# Designing an antibody Fv against Pcc1

The target was the transcription factor Pcc1 from Ordospora.

Target sequence: MVFKALLELPCESPELVSIAICNEDAEVNKANVEYSHHDNHIVINLSAHRAKDLSRAINAILSRFRLCTETVEMCKSLQK

Starting Fv, numbered sequentially along each chain: VH: EVQLVQSGPELKKPGASVKVSCKASGYTFTDYIMNWVRQAPGQGLEWMGWINTNTGEPTYADDFKGRFVFSLDTSVSTAYLQISSLKAEDTAVYYCERSPYLGNWGQGTLVTVSS VL: DIQVTQSPSSLSASVGDRVTITCITSTDVFGLLNWYQQKPGKVPKLLISGATTLKPGVPSRFSGSGSGTDFTLTISSLQPEDVATYYCLQIVFVPATFGQGTKVEIK

The two are predicted to dock like this:
Amino acid sequence: MVFKALLELPCESPELVSIAICNEDAEVNKANVEYSHHDNHIVINLSAHRAKDLSRAINAILSRFRLCTETVEMCKSLQK
Amino acid sequence: EVQLVQSGPELKKPGASVKVSCKASGYTFTDYIMNWVRQAPGQGLEWMGWINTNTGEPTYADDFKGRFVFSLDTSVSTAYLQISSLKAEDTAVYYCERSPYLGNWGQGTLVTVSS
Amino acid sequence: DIQVTQSPSSLSASVGDRVTITCITSTDVFGLLNWYQQKPGKVPKLLISGATTLKPGVPSRFSGSGSGTDFTLTISSLQPEDVATYYCLQIVFVPATFGQGTKVEIK
Repeated sequence: MVFKALLELPCESPELVSIAICNEDAEVNKANVEYSHHDNHIVINLSAHRAKDLSRAINAILSRFRLCTETVEMCKSLQK
Repeated sequence: EVQLVQSGPELKKPGASVKVSCKASGYTFTDYIMNWVRQAPGQGLEWMGWINTNTGEPTYADDFKGRFVFSLDTSVSTAYLQISSLKAEDTAVYYCERSPYLGNWGQGTLVTVSS
Repeated sequence: DIQVTQSPSSLSASVGDRVTITCITSTDVFGLLNWYQQKPGKVPKLLISGATTLKPGVPSRFSGSGSGTDFTLTISSLQPEDVATYYCLQIVFVPATFGQGTKVEIK
């Protein structure tokens, strides 16, 4: 069984941010991750054979995205 | 000024096919995914799937694998939903939505399947 | 599939009342839960993205809260124009999943 997720993350510098959030990371590497980079956002398709691996990869990506957007100051909230 | 304009209502018999269009304007079409959402009469909203407008790759919810086909014509910034072998239970309003993070919806297309 | 349980299924309240609607997801959705308003005969409208972010043009009486698996939409003072069905949607796991909807009516 393959579990899937989709993240569409608005940001002003998508290429730079995608490098920061999707680099070699133990939790991200537990999933298959495919990126699309666009002018104002990043689309990330994730899949994994275990739901726990998928959730861990999502959390790692979102945590890094949150950190990147706080540094840039203006990308908006996808978080609480 | 983002707009999603859908094709008009359709009346079809069981067994026929229908193709709903969703024409986008006011943004770069290939930059955002396009969702499809169904609402049967008097019922709630049901996510059908989405299409990557840059690659053309669709993803379908399990209940919509088979008779439902998403496609694109990027030259006219248009997404399509095709439903084959129509059944009475396919009677619904079908919406396109640009990325759920942004909240732009088409006006909906009523498809009625009746003998 | 992710289960999204929305409650109540309907409610009736007076103008000025505080109204709360809840969604509980079967797993952590990392705050990626949207709230939509659908007025009778109209297309859905996104009110709140990411659990808490109020969209431009949405009256400030609407607010969203919650994290993990428990999410709430609040209307601080119900107005006649708020008669609608409200839906939550988790937008991270495939398939995306709507709650069943909450019909809000005025007494």

Every complex described here was modelled, and every outcome is a prediction drawn from those models rather than a measurement.

## 1. VH Y101F and VL L32V

This variant combined VH Y101F in CDR-H3 with VL L32V in CDR-L1, and it ranked worse than the starting design, which served as the template. VH Y101 had rested against target E8, while VL L32 had grazed target L7 and L62. The substitutions removed a hydroxyl and shortened a hydrophobic side chain, but the variant could not be placed reliably on the target, so neither could be singled out.

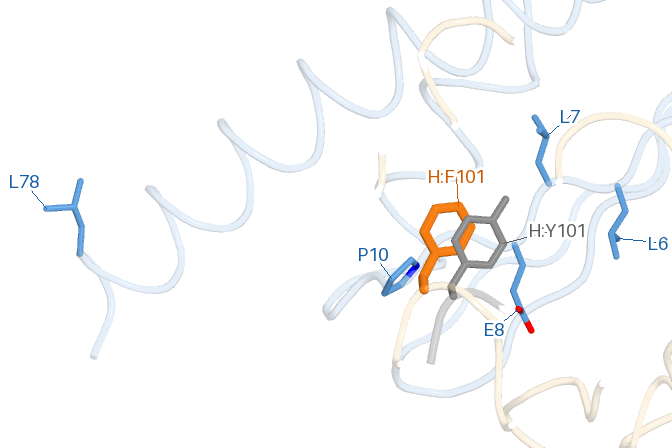
VH Y101F, with the old side chain in gray, the new one in orange, and target L6, L7, E8, P10 and L78 in blue. Only one of the repeated predictions is pictured each time, with dashes for its possible hydrogen bonds; a bond that most other predictions lack is treated as absent in the text.

## 2. VH Y101V, VL T52S and VL V92Y

The predicted effect of VH Y101V, VL T52S and VL V92Y was negative. In the template, VL V92 in CDR-L3 made a backbone-to-backbone hydrogen bond with target L6 and leaned on target I58. VH Y101 met target E8, and VL T52 in CDR-L2 had no consistent partner. The bulky new tyrosine may have crowded the backbone pairing, though no dependable binding mode emerged to confirm this.

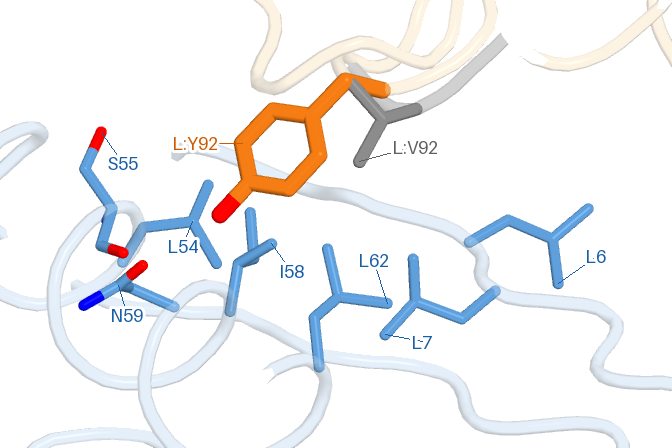
VL V92Y laid onto the template's pose, near target L6, L7, I58 and L62.

## 3. VL F30M, L32D and G50F

With VL F30M, L32D and G50F, predicted affinity decreased. VL F30 in CDR-L1 had covered helical target residues S55, I58, N59 and L62. The variant removed that ring, put a charge where VL L32 had approached target leucines, and added bulk at VL G50, an unengaged CDR-L2 position. Any of these could have contributed, and the complex was left uncertain.

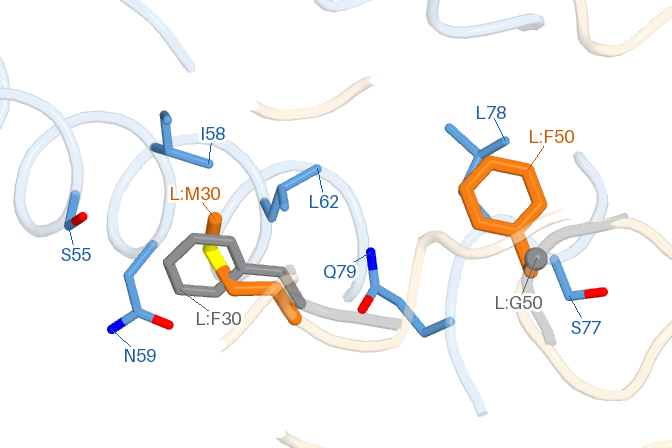
VL F30M and G50F laid onto the template's pose, with target S55, I58, N59, L62 and L78.

## 4. VH Y32F, VL L32G and VL G50I

The modelled interface deteriorated with VH Y32F, VL L32G and VL G50I. VH Y32 in CDR-H1 had lain against target H41, and phenylalanine kept its ring without the hydroxyl. Glycine removed the VL side chain near target L7 and L62, while VL G50 again gained bulk. Without a trustworthy placement, the cause remained open.

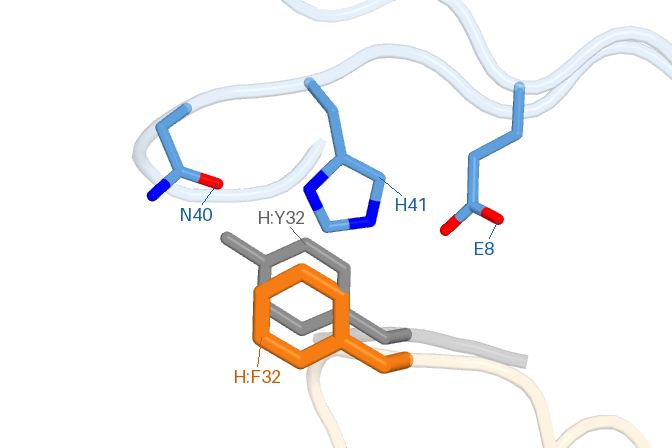
VH Y32F beside target E8, N40 and H41.

## 5. VL F30I

The single substitution VL F30I ranked worse. Phenylalanine had spread across target S55, I58, N59 and L62, whereas isoleucine gave no convincing complex. Both are hydrophobic, so this helical surface probably favored the reach and flat face of a ring over a shorter, branched side chain.

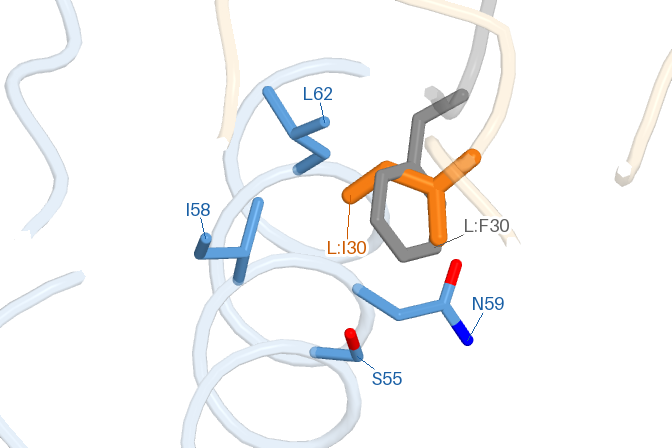
VL F30I with target S55, I58, N59 and L62.

## 6. VH Y32W and VL F93V

Predicted affinity decreased when VH Y32W was paired with VL F93V. In CDR-L3, VL F93 had packed against the hydrophobic target residues L54 and I58, which valine may have been too short to reach. Tryptophan might also have fitted poorly where VH Y32 had met target H41. The model was too uncertain to distinguish these explanations.

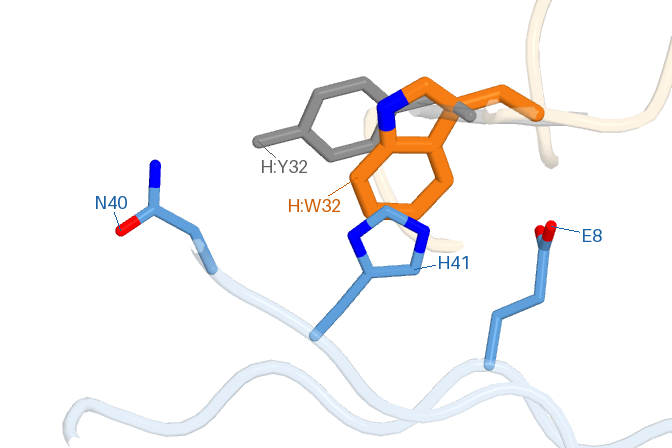
VH Y32W near target E8, N40 and H41.

## 7. VL T52E, F93Y and V94Y

Together, VL T52E, F93Y and V94Y had a negative predicted effect. VL V94 had paired its backbone with that of target K4 and nestled against target K4 and A5. The variant enlarged this CDR-L3 residue, added a polar hydroxyl to the ring facing target L54 and I58, and charged a position without steady contacts. No reliable binding mode remained to show which mattered.

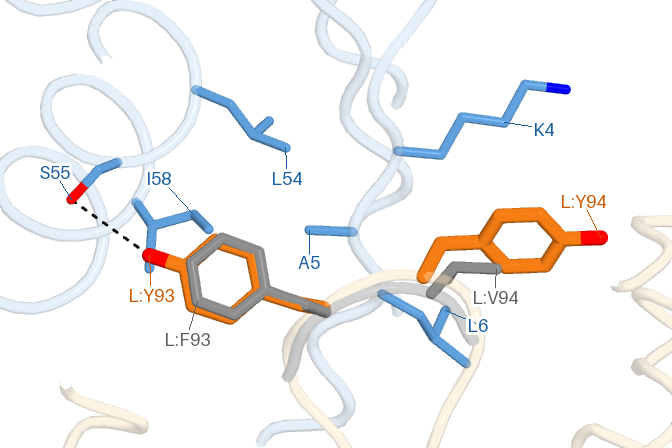
VL F93Y and V94Y with target K4, A5, L54 and I58.

## 8. VH Y101L and VL V94I

The variant carrying VH Y101L and VL V94I ranked about the same, and the template was kept. VL I94 preserved the backbone hydrogen bond to target K4 and the packing against target K4 and A5. VH L101 touched target P10, where tyrosine had touched target E8. Both positions seemed to tolerate these aliphatic replacements, although opposing effects could have cancelled.

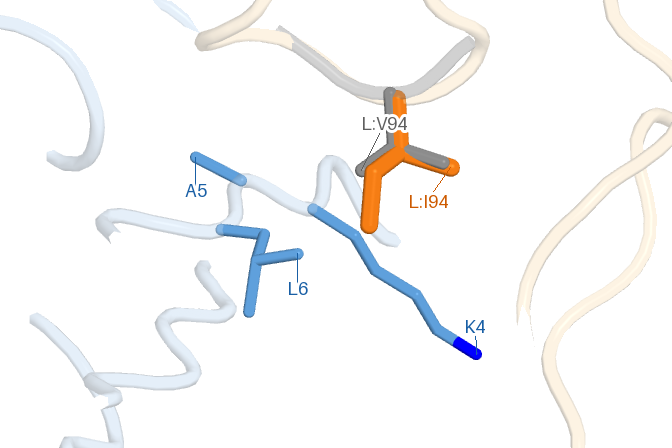
VL V94I beside target K4, A5 and L6.

## 9. VH D31N, N52F and Y101F

Under VH D31N, N52F and Y101F, the modelled interface deteriorated. VH D31 in CDR-H1 had packed against and hydrogen-bonded to target H38, with a backbone hydrogen bond to target H41, but it lay near the similarly charged target D39. Asparagine removed that charge. Any benefit may have been outweighed by new bulk at the unengaged VH N52 or by the hydroxyl lost from VH Y101, but the complex was too poorly defined to tell.

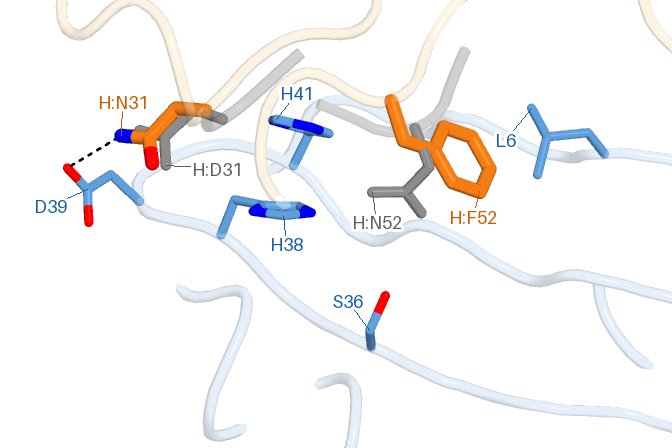
VH D31N and N52F with target L6, S36, H38, D39 and H41.

## 10. VL L32F

With VL L32F alone, predicted affinity increased, and the variant became the template. Leucine had only brushed target L7 and L62. Phenylalanine packed against both and also reached target L9, spanning a hydrophobic patch between strand and helix. Filling this space more completely probably outweighed the accompanying loss of contact between VL V92 and target I58.

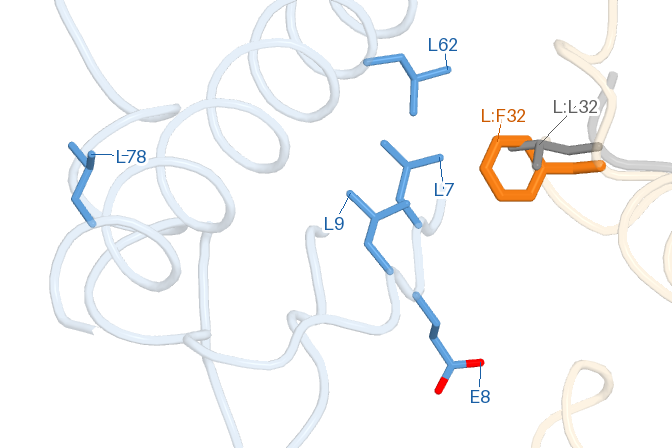
VL L32F among target L7, E8, L9, L62 and L78.

## 11. VH N52K, VH N54D and VL K55L

The predicted effect of VH N52K, VH N54D and VL K55L was positive, and all three joined the template. None of these positions had held a steady contact in the preceding template. Afterwards, in CDR-H2, VH K52 lightly touched target N45 and VH D54 grazed target H38, while VL L55 in CDR-L2 remained unengaged. Such faint contacts did not explain the gain or identify its source.

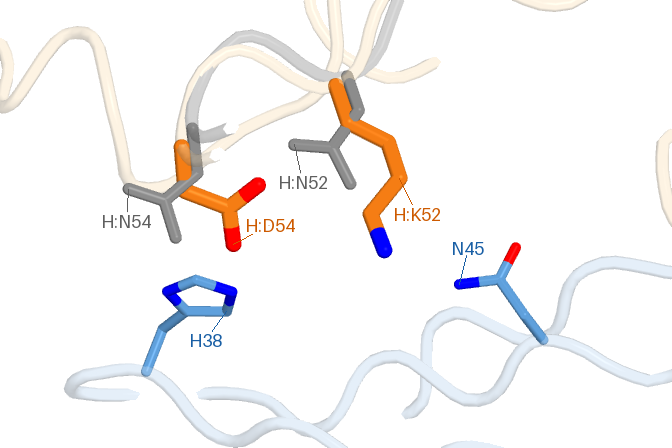
VH N52K and N54D with target H38 and N45.

## 12. VL V94P

VL V94P ranked far worse than the template. Valine had sat against target K4 and A5, with its backbone hydrogen-bonded to that of target K4. Proline lacks an amide hydrogen and restricts backbone shape, so it plausibly disrupted a pairing that isoleucine had preserved in variant 8. No credible complex was obtained.

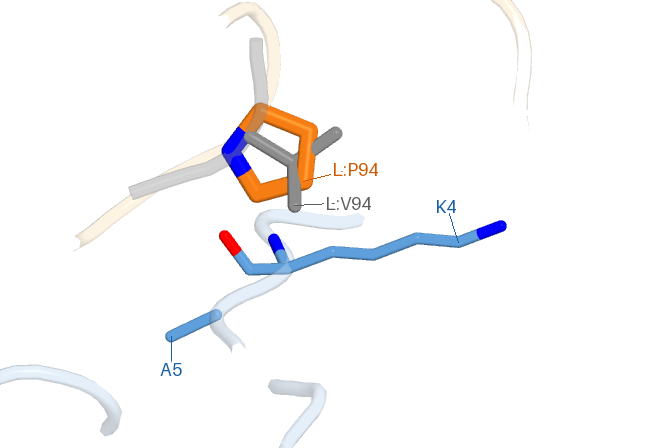
VL V94P laid onto the template's pose, beside target K4 and A5.

## 13. VL F30M

Predicted affinity decreased sharply with VL F30M, now tested alone. The ring covering target S55, I58, N59 and L62 was gone, and the Fv no longer had a well-defined position. Methionine is long and hydrophobic, but narrow and flexible. Together with the isoleucine result, this suggested that a broad aromatic face mattered here.

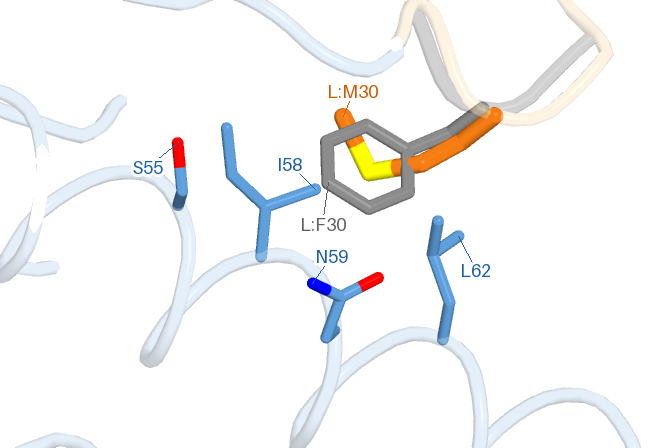
VL F30M near target S55, I58, N59 and L62.

## 14. VL V92W

VL V92W had a strongly negative predicted effect. In the template, valine's steady contact was its backbone hydrogen bond to target L6, and with tryptophan the binding mode became uncertain. Backbone pairing requires a close approach between chains, which a large ring could have obstructed. The tyrosine in variant 2 fitted this reading, though it had not been tested alone.

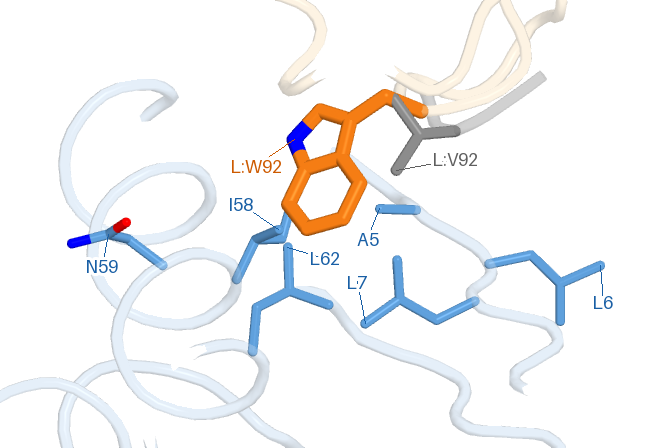
VL V92W laid onto the template's pose, with target A5, L6, L7, I58 and L62.

## 15. VH P100S and VL I91V

The modelled interface improved greatly with VH P100S and VL I91V, and both were carried forward. VH P100 in CDR-H3 had only skimmed target E8, whereas serine hydrogen-bonded to it through both backbone and side chain. Replacing proline frees a backbone amide, and serine adds a hydroxyl, both good donors for a carboxylate. VL position 91 in CDR-L3 stayed in marginal contact with target L6, so serine was the likelier contributor, although it was not isolated.

Elsewhere, VH Y101 gained a hydrogen bond to target H41, and VH D54 settled against target H38. Less favorably, VH D31 lost its hydrogen bond to target H38, and VH E57 came near the like charge of target E34.

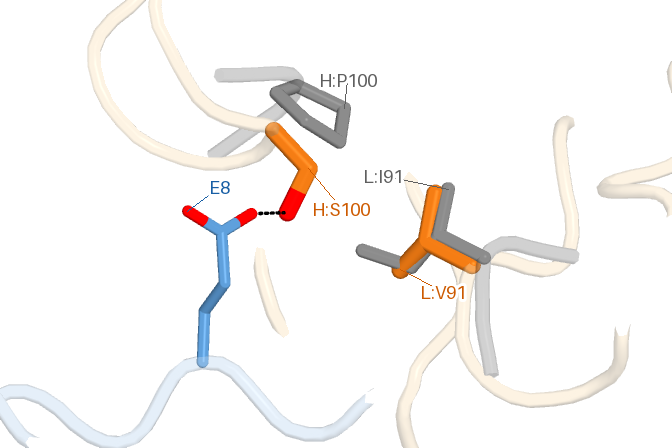
VH P100S and VL I91V with target E8.

## 16. VH D31R and S99T

The pair VH D31R and S99T ranked worse. Arginine replaced the like-charge encounter with target D39 by a salt bridge and kept the contacts with target H38 and H41, while VH E57 no longer lay near target E34. However, VH T99 in CDR-H3 scarcely touched target E8, to which serine had hydrogen-bonded, and VH Y101 lost its packing against target H41. These losses may have outweighed the better charge pairing, but arginine's own effect remained unknown.

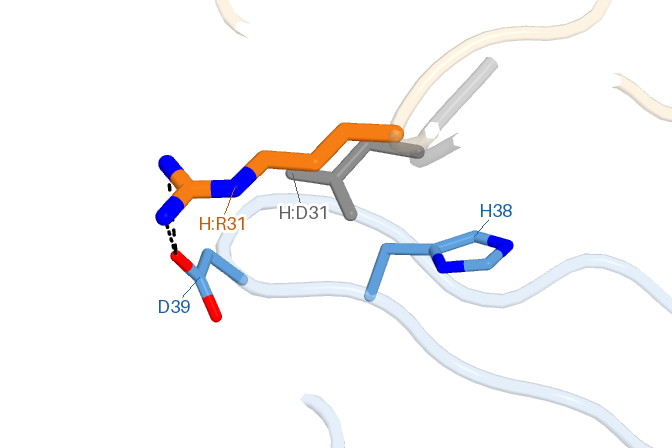
VH D31R beside target H38 and D39.

## 17. VL F32Y

With VL F32Y, the modelled interface deteriorated severely. Phenylalanine had engaged target L7, L9 and L62, but tyrosine retained only the last of these. The residues differ by a hydroxyl, which is costly to bury without a hydrogen-bonding partner. That group probably kept the ring from seating among the leucines.

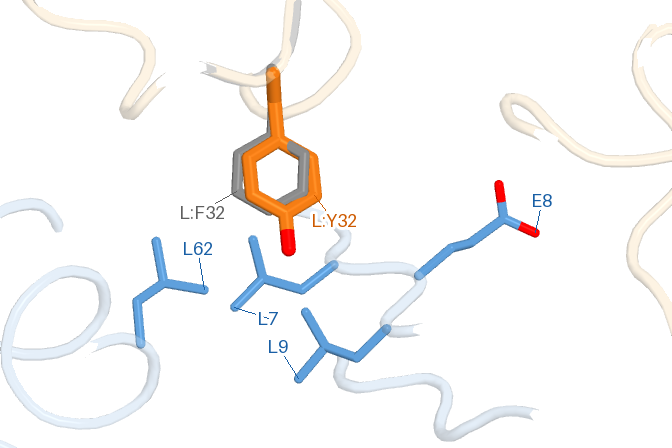
VL F32Y with target L7, E8, L9 and L62.

## 18. VL V92I

Predicted affinity was essentially unchanged by VL V92I, so the template stayed. Isoleucine kept the backbone hydrogen bond to target L6 and added packing against target L7 and I58, while VL F93 gained contact with target A5. The position apparently had room for one more carbon, but the extra contacts brought no clear predicted benefit.

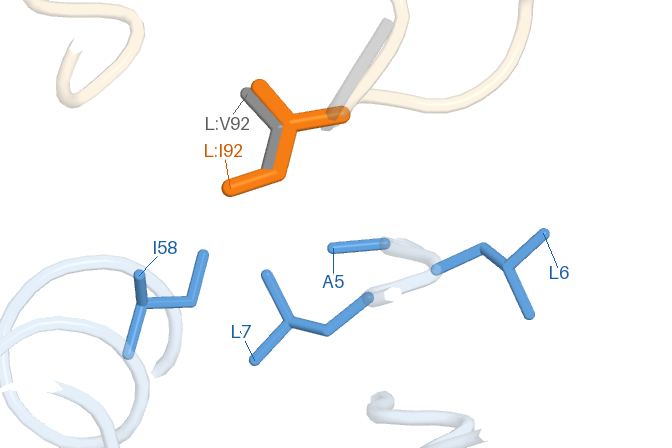
VL V92I beside target A5, L6, L7 and I58.

## The final design and what the predictions favored

The best design was variant 15, which ranked far better than the start. It carried VH N52K, N54D and P100S, together with VL L32F, K55L and I91V.

Final sequence: VH: EVQLVQSGPELKKPGASVKVSCKASGYTFTDYIMNWVRQAPGQGLEWMGWIKTDTGEPTYADDFKGRFVFSLDTSVSTAYLQISSLKAEDTAVYYCERSSYLGNWGQGTLVTVSS VL: DIQVTQSPSSLSASVGDRVTITCITSTDVFGFLNWYQQKPGKVPKLLISGATTLLPGVPSRFSGSGSGTDFTLTISSLQPEDVATYYCLQVVFVPATFGQGTKVEIK

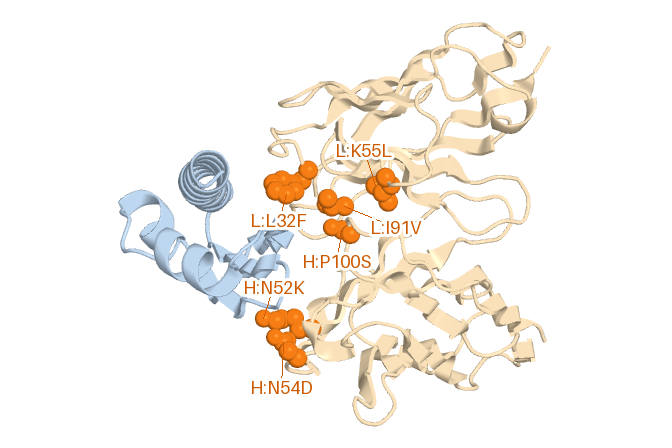
The final complex, with the target in pale blue, the binder in pale orange, and side chains that differ from the start as orange spheres.

On the target's hydrophobic surface, the predictions favored phenylalanines: VL F30 across the target helix from S55 to L62, VL F32 among target L7, L9 and L62, and VL F93 against target L54 and I58. They also favored compact, branched residues at VL 92 and 94, whose backbones paired with target L6 and K4.

On the polar side, they favored small hydrogen-bond donors, VH S99 and S100, around target E8, although both positions were varied only alongside other substitutions. VH D31, Y32, D54 and Y101 covered the region of target H38 and H41, while VH I33 and W50, never varied, rested against target E8 and L6.

The clearest things to avoid, according to the predictions, were isoleucine or methionine at VL 30, a ring hydroxyl at VL 32, a bulky aromatic at VL 92 and proline at VL 94.